The target is a DUF2129 domain-containing protein from Fructilactobacillus florum, or possibly one domain of it. Its binding site spans several strands, a neighboring helix and adjoining loops, and mixes charged side chains with hydrophobic patches.

Target sequence: MSEIPARTELIIGFLNQRSLRQLAKFGDMRYASLKMHYAIMYVNQADEQQQIEKIKQLRGIKSVAVAPTATLAADFAELNQQLSEDSQLS

Starting antibody Fv: VH: EVQLVESGGGLVQPDGSLRLSCAVSGYSKDDPSFINWIRQTPGKGLEWVASVNIVDIKYYNPSVKGRITISRDGSKNTFYLQMNSLRAEDTAVYYCAKSKQTIYFEWFDVWGQGTLVTVSS VL: DIQLTQSPSSLSASVGDRVTITCRASKSVSFSGRNDLNWYQQKPGRAPKLLIYAASKLQSGVPSRFSGSGSGTHFTLTISSLQPEDFATYYCQQTFSRPYTFGQGTKVEIK

Folding the sequences together gives this model.
């Protein structure tokens, strides 16, 4: 519990450039496809649900999905062998 | 191919202002990558200062505390770094550089040759 | 902010030597198996040039004698057989979180 992964990776669908600019205010934007209208953004894991809800309320946001990444890093310790869900990076 | 040329450096007084320009050629309208300003002082190395992209998403190093503003012109081919309230520690060679991005990775791919800013009284 | 500390700050080496430079981050720059650490080469009077991105991926046109490795907070750049054109200063850079930061540099000099 004390060694918390710092970040959650979000995959976000946006309608237009205005909505993308508004989205950029909510976190560290890692990548944006202007052609395919999606963005990848990191948010603090401690604020994940709050940020997701705020982002969903922005005009022009079509979707918000959590990338399947945080479960690997967090609390691996003792459970090294139990991590059979493994492949849940999607 | 992308090329960048900085200009606007020179000697300026403390508390003065200076605007640096970065002329960019070969920048695609579909490219969301950032134009960045990086400065280098003798002996201290490299410091990222600010970045902006073609949709006007902007990021700043907290160390420049609103004294510095990054912008671009409407043609999307010239980028500016407006520096105000200049101090001796702002003396550096200023580079502009274009990021290259994949979905997961970013690096500074193409750099200009730099422009020197000297702040002295 | 994530601080990057390089070791050594300078070194002297001969053509043909194997050179290893380390970069240590104050916080992990890895997420989900991805390493947001790059290496640049800079010669006097010139802008930096990318060598390695994502800790270990060789940029196009960079000789294969350059290699990178590491994860988390510890990374290395290796030059397997130093050539005359490799005498330069080398910088690591993290792009894990803004502000993006650089190591203080490692100067590789001819012996």
């Amino acid at each position: 519990m004390s060694e918390i992964p710092a970040r959650t990776e979000l995959i976000i669908g946006f309608l237009n450039q205005r909505s993308l600019r508004q989205l950029a205010k909510f976190g560290d934007m890692r990548y944006a496809s202007l052609k395919m209208h999606y963005a990848i953004m990191y948010v603090n894991q401690a604020d994940e649900q709050q940020q997701i809800e705020k982002i969903k309320q922005l005009r022009g946001i079509k979707s918000v999905a959590v990338a399947p990444t945080a479960t690997l890093a967090a609390d691996f310790a003792e459970l090294n062998q139990q991590l059979s869900e493994d492949s849940q990076l999607s | 191919e992308v090329q960048l040329v900085e200009s606007g450096g020179g000697l300026v007084q403390p508390d003065g202002s200076l605007r640096l320009s970065c002329a960019v050629s070969g920048y695609s309208k579909d490219d969301p990558s950032f134009i960045n300003w990086i400065r280098q002082t003798p002996g201290k190395g490299l410091e990222w200062v600010a970045s902006v992209n073609i949709v006007d998403i902007k990021y700043y190093n907290p160390s420049v505390k609103g004294r510095i503003t990054i912008s671009r012109d409407g043609s999307k081919n010239t980028f500016y770094l407006q520096m105000n309230s200049l101090r001796a520690e702002d003396t550096a060679v200023y580079y502009c550089a274009k990021s290259k991005q994949t979905i997961y990775f970013e690096w500074f791919d193409v750099w200009g040759q730099g422009t020197l800013v000297t702040v002295s009284s | 902010d994530i601080q990057l500390t390089q070791s050594p700050s300078s070194l002297s080496a001969s053509v043909g030597d194997r050179v290893t430079i380390t970069c240590r981050a104050s916080k992990s720059v890895s997420f989900s198996g991805r390493n947001d650490l790059n290496w640049y080469q800079q010669k006097p009077g010139r802008a930096p040039k990318l060598l390695i991105y994502a800790a270990s991926k060789l940029q196009s046109g960079v000789p294969s004698r350059f290699s990178g490795s590491g994860s988390g907070t510890h990374f290395t750049l290796t030059i397997s057989s130093l050539q005359p054109e490799d005498f330069a200063t080398y910088y690591c850079q993290q792009t894990f979180s803004r502000p993006y930061t650089f190591g203080q540099g490692t100067k590789v000099e001819i012996k």

All complexes here are modeled, and all binding outcomes are predictions drawn from them, not measurements. Binder residues are labelled heavy or light, and numbering is sequential along each chain. Each variant is compared with the parent sequence, the best design up to that point.

## Variant 1

Problem: With heavy tyrosine 104 mutated to leucine in CDR-H3, does the binder hold the target as well as before?

Solution: No, it is predicted to hold less well. Heavy Tyr104 only grazes target Glu9 and Arg30, and leucine finds no steady partner. Packing is also lost elsewhere, at target Arg21, Leu34 and Tyr42, so the aromatic ring may help position the surrounding loops.

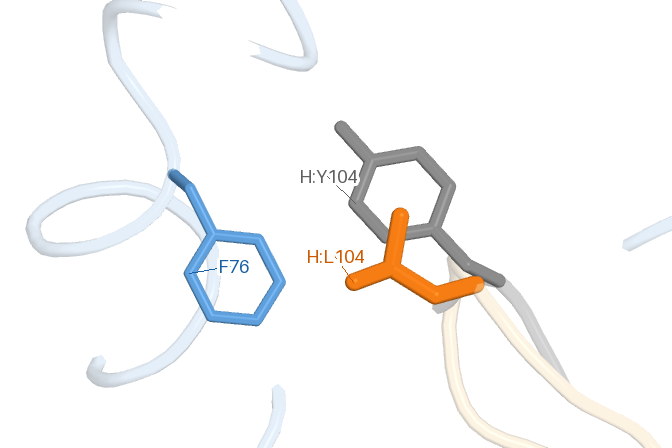
Heavy tyrosine 104 (old side chain, gray) to leucine (new, orange), with target Phe76 (blue). In every panel, a dashed line is a polar contact in that particular model; the text goes by what most predictions agree on, which may be fewer bonds.

## Variant 2

Problem: How would you rate heavy tyrosine 59 to aspartate, in CDR-H2?

Solution: Very harmful, by prediction. Heavy Tyr59 hydrogen-bonds to the backbone of target Met29. The variant cannot be placed reliably on the target, but aspartate is probably too short for that bond and may be repelled by nearby target Asp28.

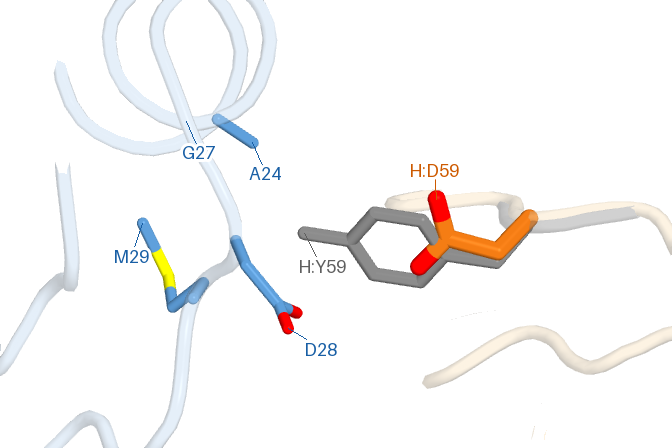
Heavy tyrosine 59 to aspartate, overlaid on the parent pose beside target Ala24, Gly27, Asp28 and Met29.

## Variant 3

Problem: Would heavy valine 55 to serine, light phenylalanine 31 to tyrosine and light threonine 95 to tryptophan together change binding?

Solution: Yes, predicted binding is weaker. In CDR-H2, heavy Val55 rests against target Gln17 and Leu34 and makes a backbone hydrogen bond to target Arg21, whereas serine merely brushes them. Light Tyr31 in CDR-L1 adds a bond to the backbone of target Glu9, and light Trp95 in CDR-L3 keeps a backbone bond to target Arg30.

The binder shifts, gaining some contacts but losing more packing at target Leu34 and Arg21. Poorer hydrophobic cover is a plausible cause, though no mutation is isolated.

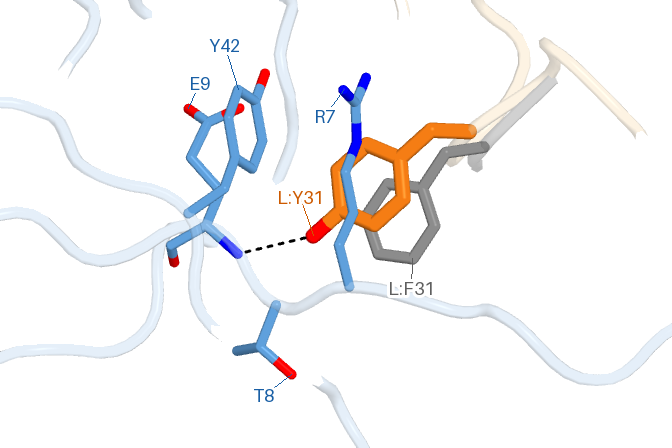
Light phenylalanine 31 to tyrosine, with target Arg7, Thr8, Glu9 and Tyr42.

## Variant 4

Problem: Do heavy valine 55 to isoleucine, heavy isoleucine 103 to valine and light arginine 34 to isoleucine push affinity up or down?

Solution: Predicted affinity goes far down, and no dependable complex emerges. In the parent, heavy Val55 covers target Gln17 and Leu34, heavy Ile103 in CDR-H3 meets target Tyr31 and Ile40, and light Arg34 in CDR-L1 forms a salt bridge with target Glu9. Removing that charge is the most drastic change chemically, but either conservative mutation could also spoil the fit.

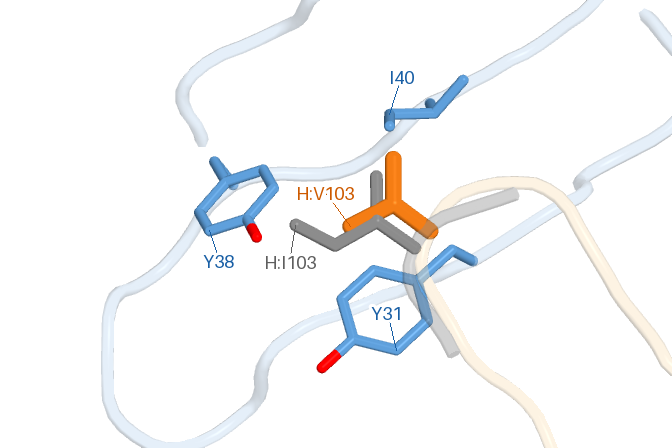
Heavy isoleucine 103 to valine, overlaid on the parent pose beside target Tyr31, Tyr38 and Ile40.

## Variant 5

Problem: Does a variant with heavy glutamate 106 to isoleucine, light phenylalanine 96 to histidine and light tyrosine 100 to tryptophan hold on as well as before?

Solution: Yes, and it is predicted to do even better. In CDR-H3, heavy Glu106 has no lasting target contact, while isoleucine lies against target Arg30. In CDR-L3, light His96 gives up phenylalanine's packing and backbone bond with target Arg7, and light Trp100 loses tyrosine's bond to target Arg30.

Elsewhere, heavy Tyr59 gains bonds to the backbone of target Ala24 and Gly27, and light Arg98 gains one to target Asp28. The gains apparently outweigh the losses, and all three mutations enter the parent sequence.

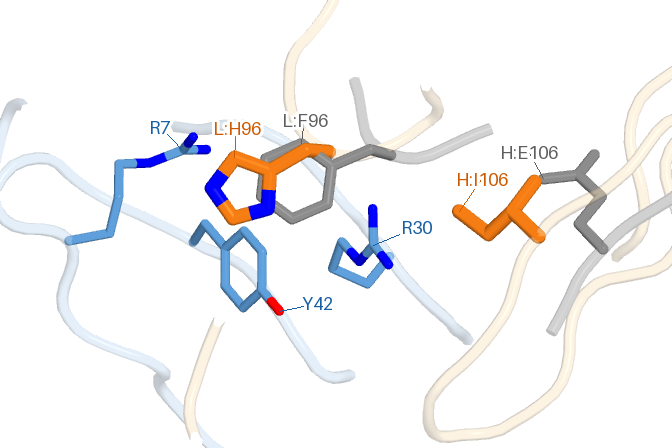
Light phenylalanine 96 to histidine and heavy glutamate 106 to isoleucine, with target Arg7, Arg30 and Tyr42.

## Variant 6

Problem: How would you rate heavy tyrosine 104 to tryptophan, heavy isoleucine 106 to lysine and light phenylalanine 31 to proline?

Solution: Very harmful to predicted binding, with the pose left uncertain. In the parent, heavy Tyr104 bonds to target Arg30 through its backbone, heavy Ile106 leans on the same arginine, and light Phe31 covers target Glu9 and Tyr42. Lysine may repel the arginine, tryptophan may crowd its surroundings, and proline removes an aromatic surface.

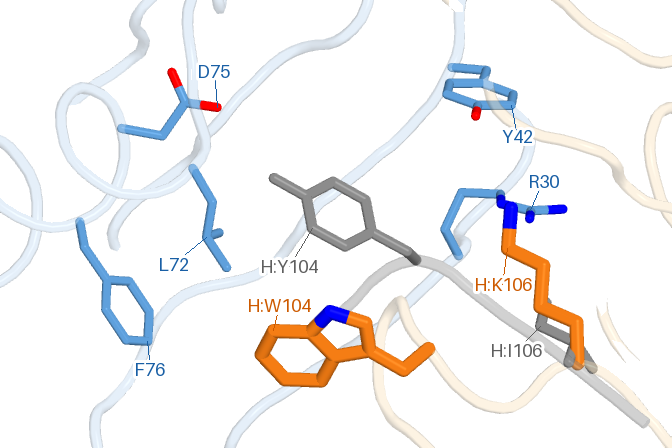
Heavy tyrosine 104 to tryptophan and isoleucine 106 to lysine, overlaid on the parent pose beside target Arg30, Tyr42 and Phe76.

## Variant 7

Problem: Would heavy glutamine 101 to isoleucine, in CDR-H3, change binding?

Solution: Yes, it is expected to be far weaker. Heavy Gln101 hydrogen-bonds to the backbone of target Arg30, which a hydrocarbon side chain cannot do. The variant has no trustworthy pose, but this single mutation suggests that the bond is an important anchor.

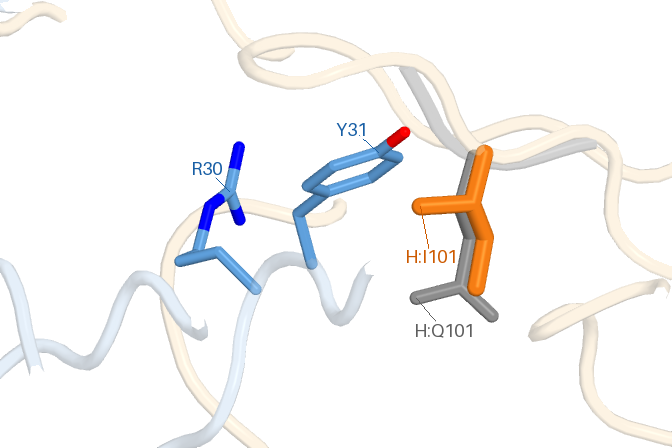
Heavy glutamine 101 to isoleucine, overlaid on the parent pose beside target Arg30 and Tyr31.

## Variant 8

Problem: Which way do heavy aspartate 56 to valine, heavy isoleucine 57 to glycine and heavy tyrosine 59 to proline push affinity?

Solution: Far down, by prediction, and the variant's placement is unresolved. In the parent's CDR-H2, heavy Asp56 only skims target Arg21, but heavy Ile57 fits against target Leu20, Arg21 and Ala24 on the helix, and heavy Tyr59 bonds to the target backbone. Glycine and proline cannot supply those side-chain contacts and may also distort the loop.

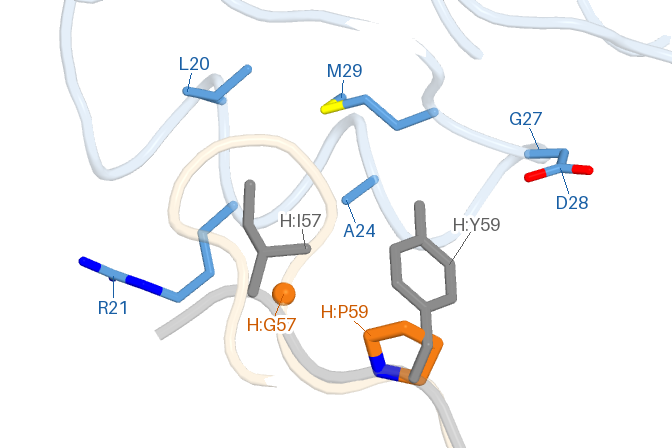
Heavy tyrosine 59 to proline and isoleucine 57 to glycine, overlaid on the parent pose beside target Leu20, Arg21, Ala24 and Met29.

## Variant 9

Problem: With light phenylalanine 31 to tyrosine alone, does the binder hold on as well as before?

Solution: Yes, and its modeled hold is even better. The ring stays against target Glu9 and Tyr42, and the added hydroxyl allows a hydrogen bond to that glutamate's backbone. Light Lys27 also gains contact with target Ile4. The mutation joins the parent sequence, and its success suggests that variant 3 suffers from its other mutations or its different background.

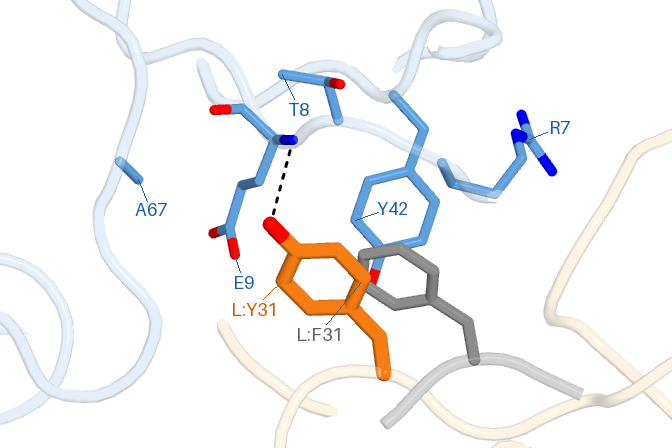
Light phenylalanine 31 to tyrosine, with target Arg7, Glu9, Tyr42 and Ala67.

## Variant 10

Problem: How would you rate heavy tyrosine 59 to leucine?

Solution: Very harmful, the prediction says. The bonds to the backbone of target Ala24, Gly27 and Met29 vanish, and leucine makes no stable contact in their place. Light-chain hydrogen bonds rearrange too. Since aspartate also fares badly here, the position seems to need both tyrosine's reach and its hydroxyl.

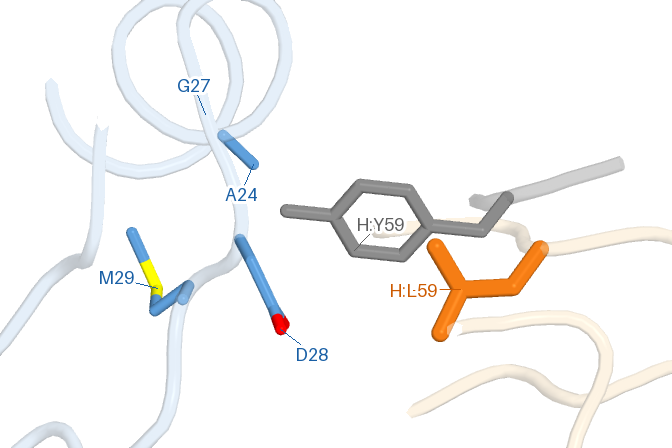
Heavy tyrosine 59 to leucine, with target Ala24, Gly27, Asp28 and Met29.

## Variant 11

Problem: Would light serine 32 to arginine, in CDR-L1, change binding?

Solution: No, predicted binding is essentially the same. Serine touches target Thr69. Arginine keeps that contact, reaches target Ala70 and bonds to the backbone of target Ala67 and Pro68. The extra contacts bring no clear benefit, perhaps because immobilizing a long, flexible side chain has a cost. The parent sequence keeps serine.

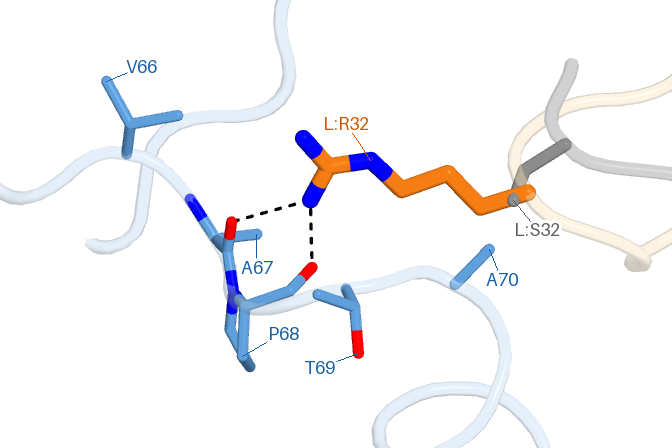
Light serine 32 to arginine, with target Ala67, Pro68, Thr69 and Ala70.

## Variant 12

Problem: Do heavy isoleucine 103 to proline, heavy aspartate 109 to alanine and light tyrosine 31 to arginine push affinity up or down?

Solution: Predicted affinity goes up. Light Arg31 keeps the packing against target Tyr42, trades the bond to target Glu9's backbone for a salt bridge with its side chain, and bonds to the backbone of target Arg7. Heavy Pro103 retains target Tyr31 but loses target Ile40 and Ala77. Heavy position 109, in CDR-H3, has no steady contact before or after.

The new charge pair is an attractive explanation, although proline might also help by stiffening CDR-H3. All three mutations enter the parent sequence.

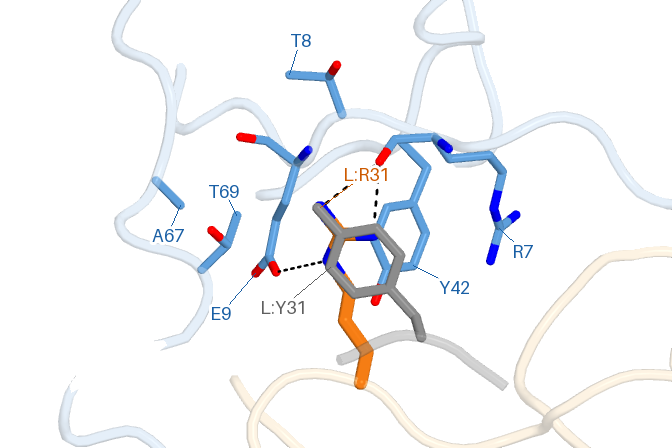
Light tyrosine 31 to arginine, with target Arg7, Glu9 and Tyr42.

## Variant 13

Problem: Does a variant with heavy tyrosine 104 to leucine, light arginine 31 to phenylalanine and light serine 32 to arginine hold on as well as before?

Solution: No, it is predicted to hold far less well. Light Phe31 offers packing but neither the salt bridge to target Glu9 nor the bond to target Arg7. Light Arg32 makes only glancing contacts, so a charge one position along seems no substitute. Heavy Leu104 keeps its backbone bond to target Arg30 and reaches target Phe76 and Ala77, yet the pose moves and light Arg98 loses its packing and backbone bond with target Asp28.

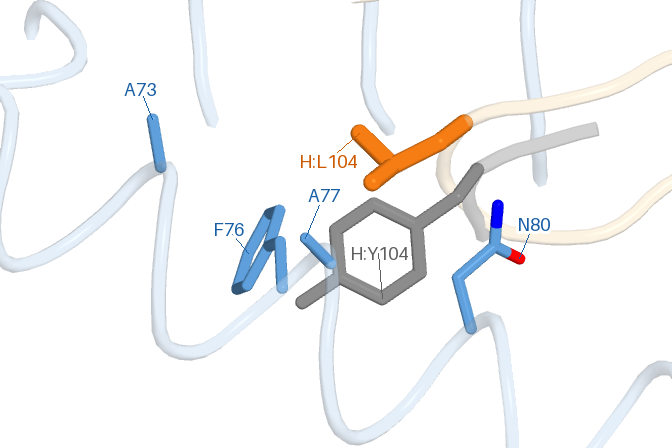
Heavy tyrosine 104 to leucine, with target Ala73, Phe76, Ala77 and Asn80.

## Variant 14

Problem: How would you rate heavy phenylalanine 34 to proline, in CDR-H1?

Solution: Harmful, by prediction. Neither residue steadily touches the target, so the effect is probably indirect, with proline disturbing the support for the binding loops. The binder shifts, heavy Tyr59 loses its bond to target Gly27, and light Arg98 loses some contact with target Asp28.

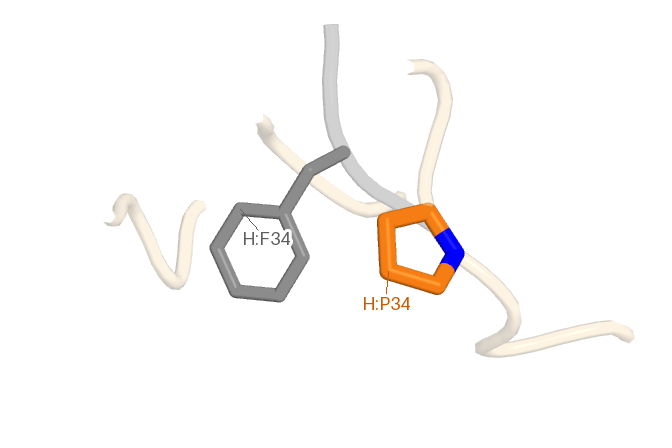
Heavy phenylalanine 34 to proline, with no target residue near enough to draw.

## Variant 15

Problem: Would heavy aspartate 30 to glutamate, light arginine 31 to proline and light arginine 98 to glutamate change binding?

Solution: Yes, computed binding is far weaker, with no reliable pose. In the parent, light Arg98 in CDR-L3 pairs with target Asp28 and bonds to the backbone of target Met29, so glutamate probably turns attraction into repulsion. Proline cannot replace the salt bridge between light Arg31 and target Glu9. Heavy Asp30 in CDR-H1 scarcely reaches target Leu34, making its mutation the least likely cause.

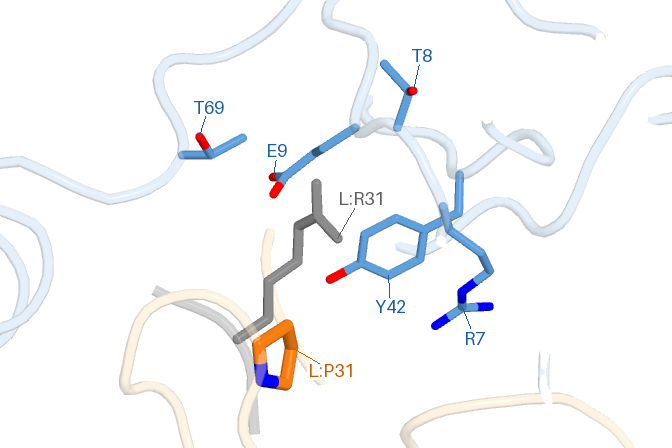
Light arginine 31 to proline, overlaid on the parent pose beside target Arg7, Glu9 and Tyr42.

## What the target wants

The best design is variant 12, which also carries the mutations of variant 5. It is predicted to bind far better than the starting design, with moderate confidence in its modeled interface.

Final sequence: VH: EVQLVESGGGLVQPDGSLRLSCAVSGYSKDDPSFINWIRQTPGKGLEWVASVNIVDIKYYNPSVKGRITISRDGSKNTFYLQMNSLRAEDTAVYYCAKSKQTPYFIWFAVWGQGTLVTVSS VL: DIQLTQSPSSLSASVGDRVTITCRASKSVSRSGRNDLNWYQQKPGRAPKLLIYAASKLQSGVPSRFSGSGSGTHFTLTISSLQPEDFATYYCQQTHSRPWTFGQGTKVEIK

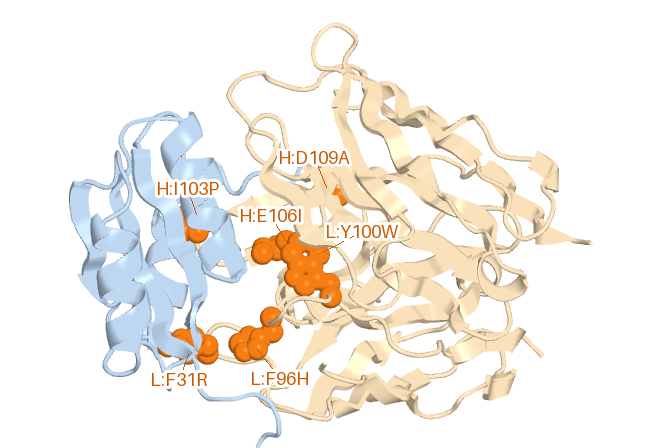
The final complex, with the target pale blue, the binder pale orange and side chains that differ from the start as orange spheres.

The predictions favor hydrogen bonds to the target's exposed backbone, above all from tyrosine at heavy 59 and glutamine at heavy 101, both supported by single mutations. Around these they favor complementary charges: light Arg31 and Arg34 for target Glu9, light Arg98 for target Asp28, and light Asp36 for target Arg30. At light 31, a long side chain with a polar tip appears better than packing alone.

Hydrophobic side chains complete the modeled interface, with heavy Val55 and Ile57 against the target helix, heavy Pro103 against target Tyr31 and heavy Ile106 against target Arg30, although none is tested alone. The predictions argue against shrinking the helix contacts, placing like charges together, or replacing heavy Phe34 and Tyr104 just because their rings show little direct contact. Additional contacts seem worth having only while the central hydrogen bonds and charge pairs stay in place.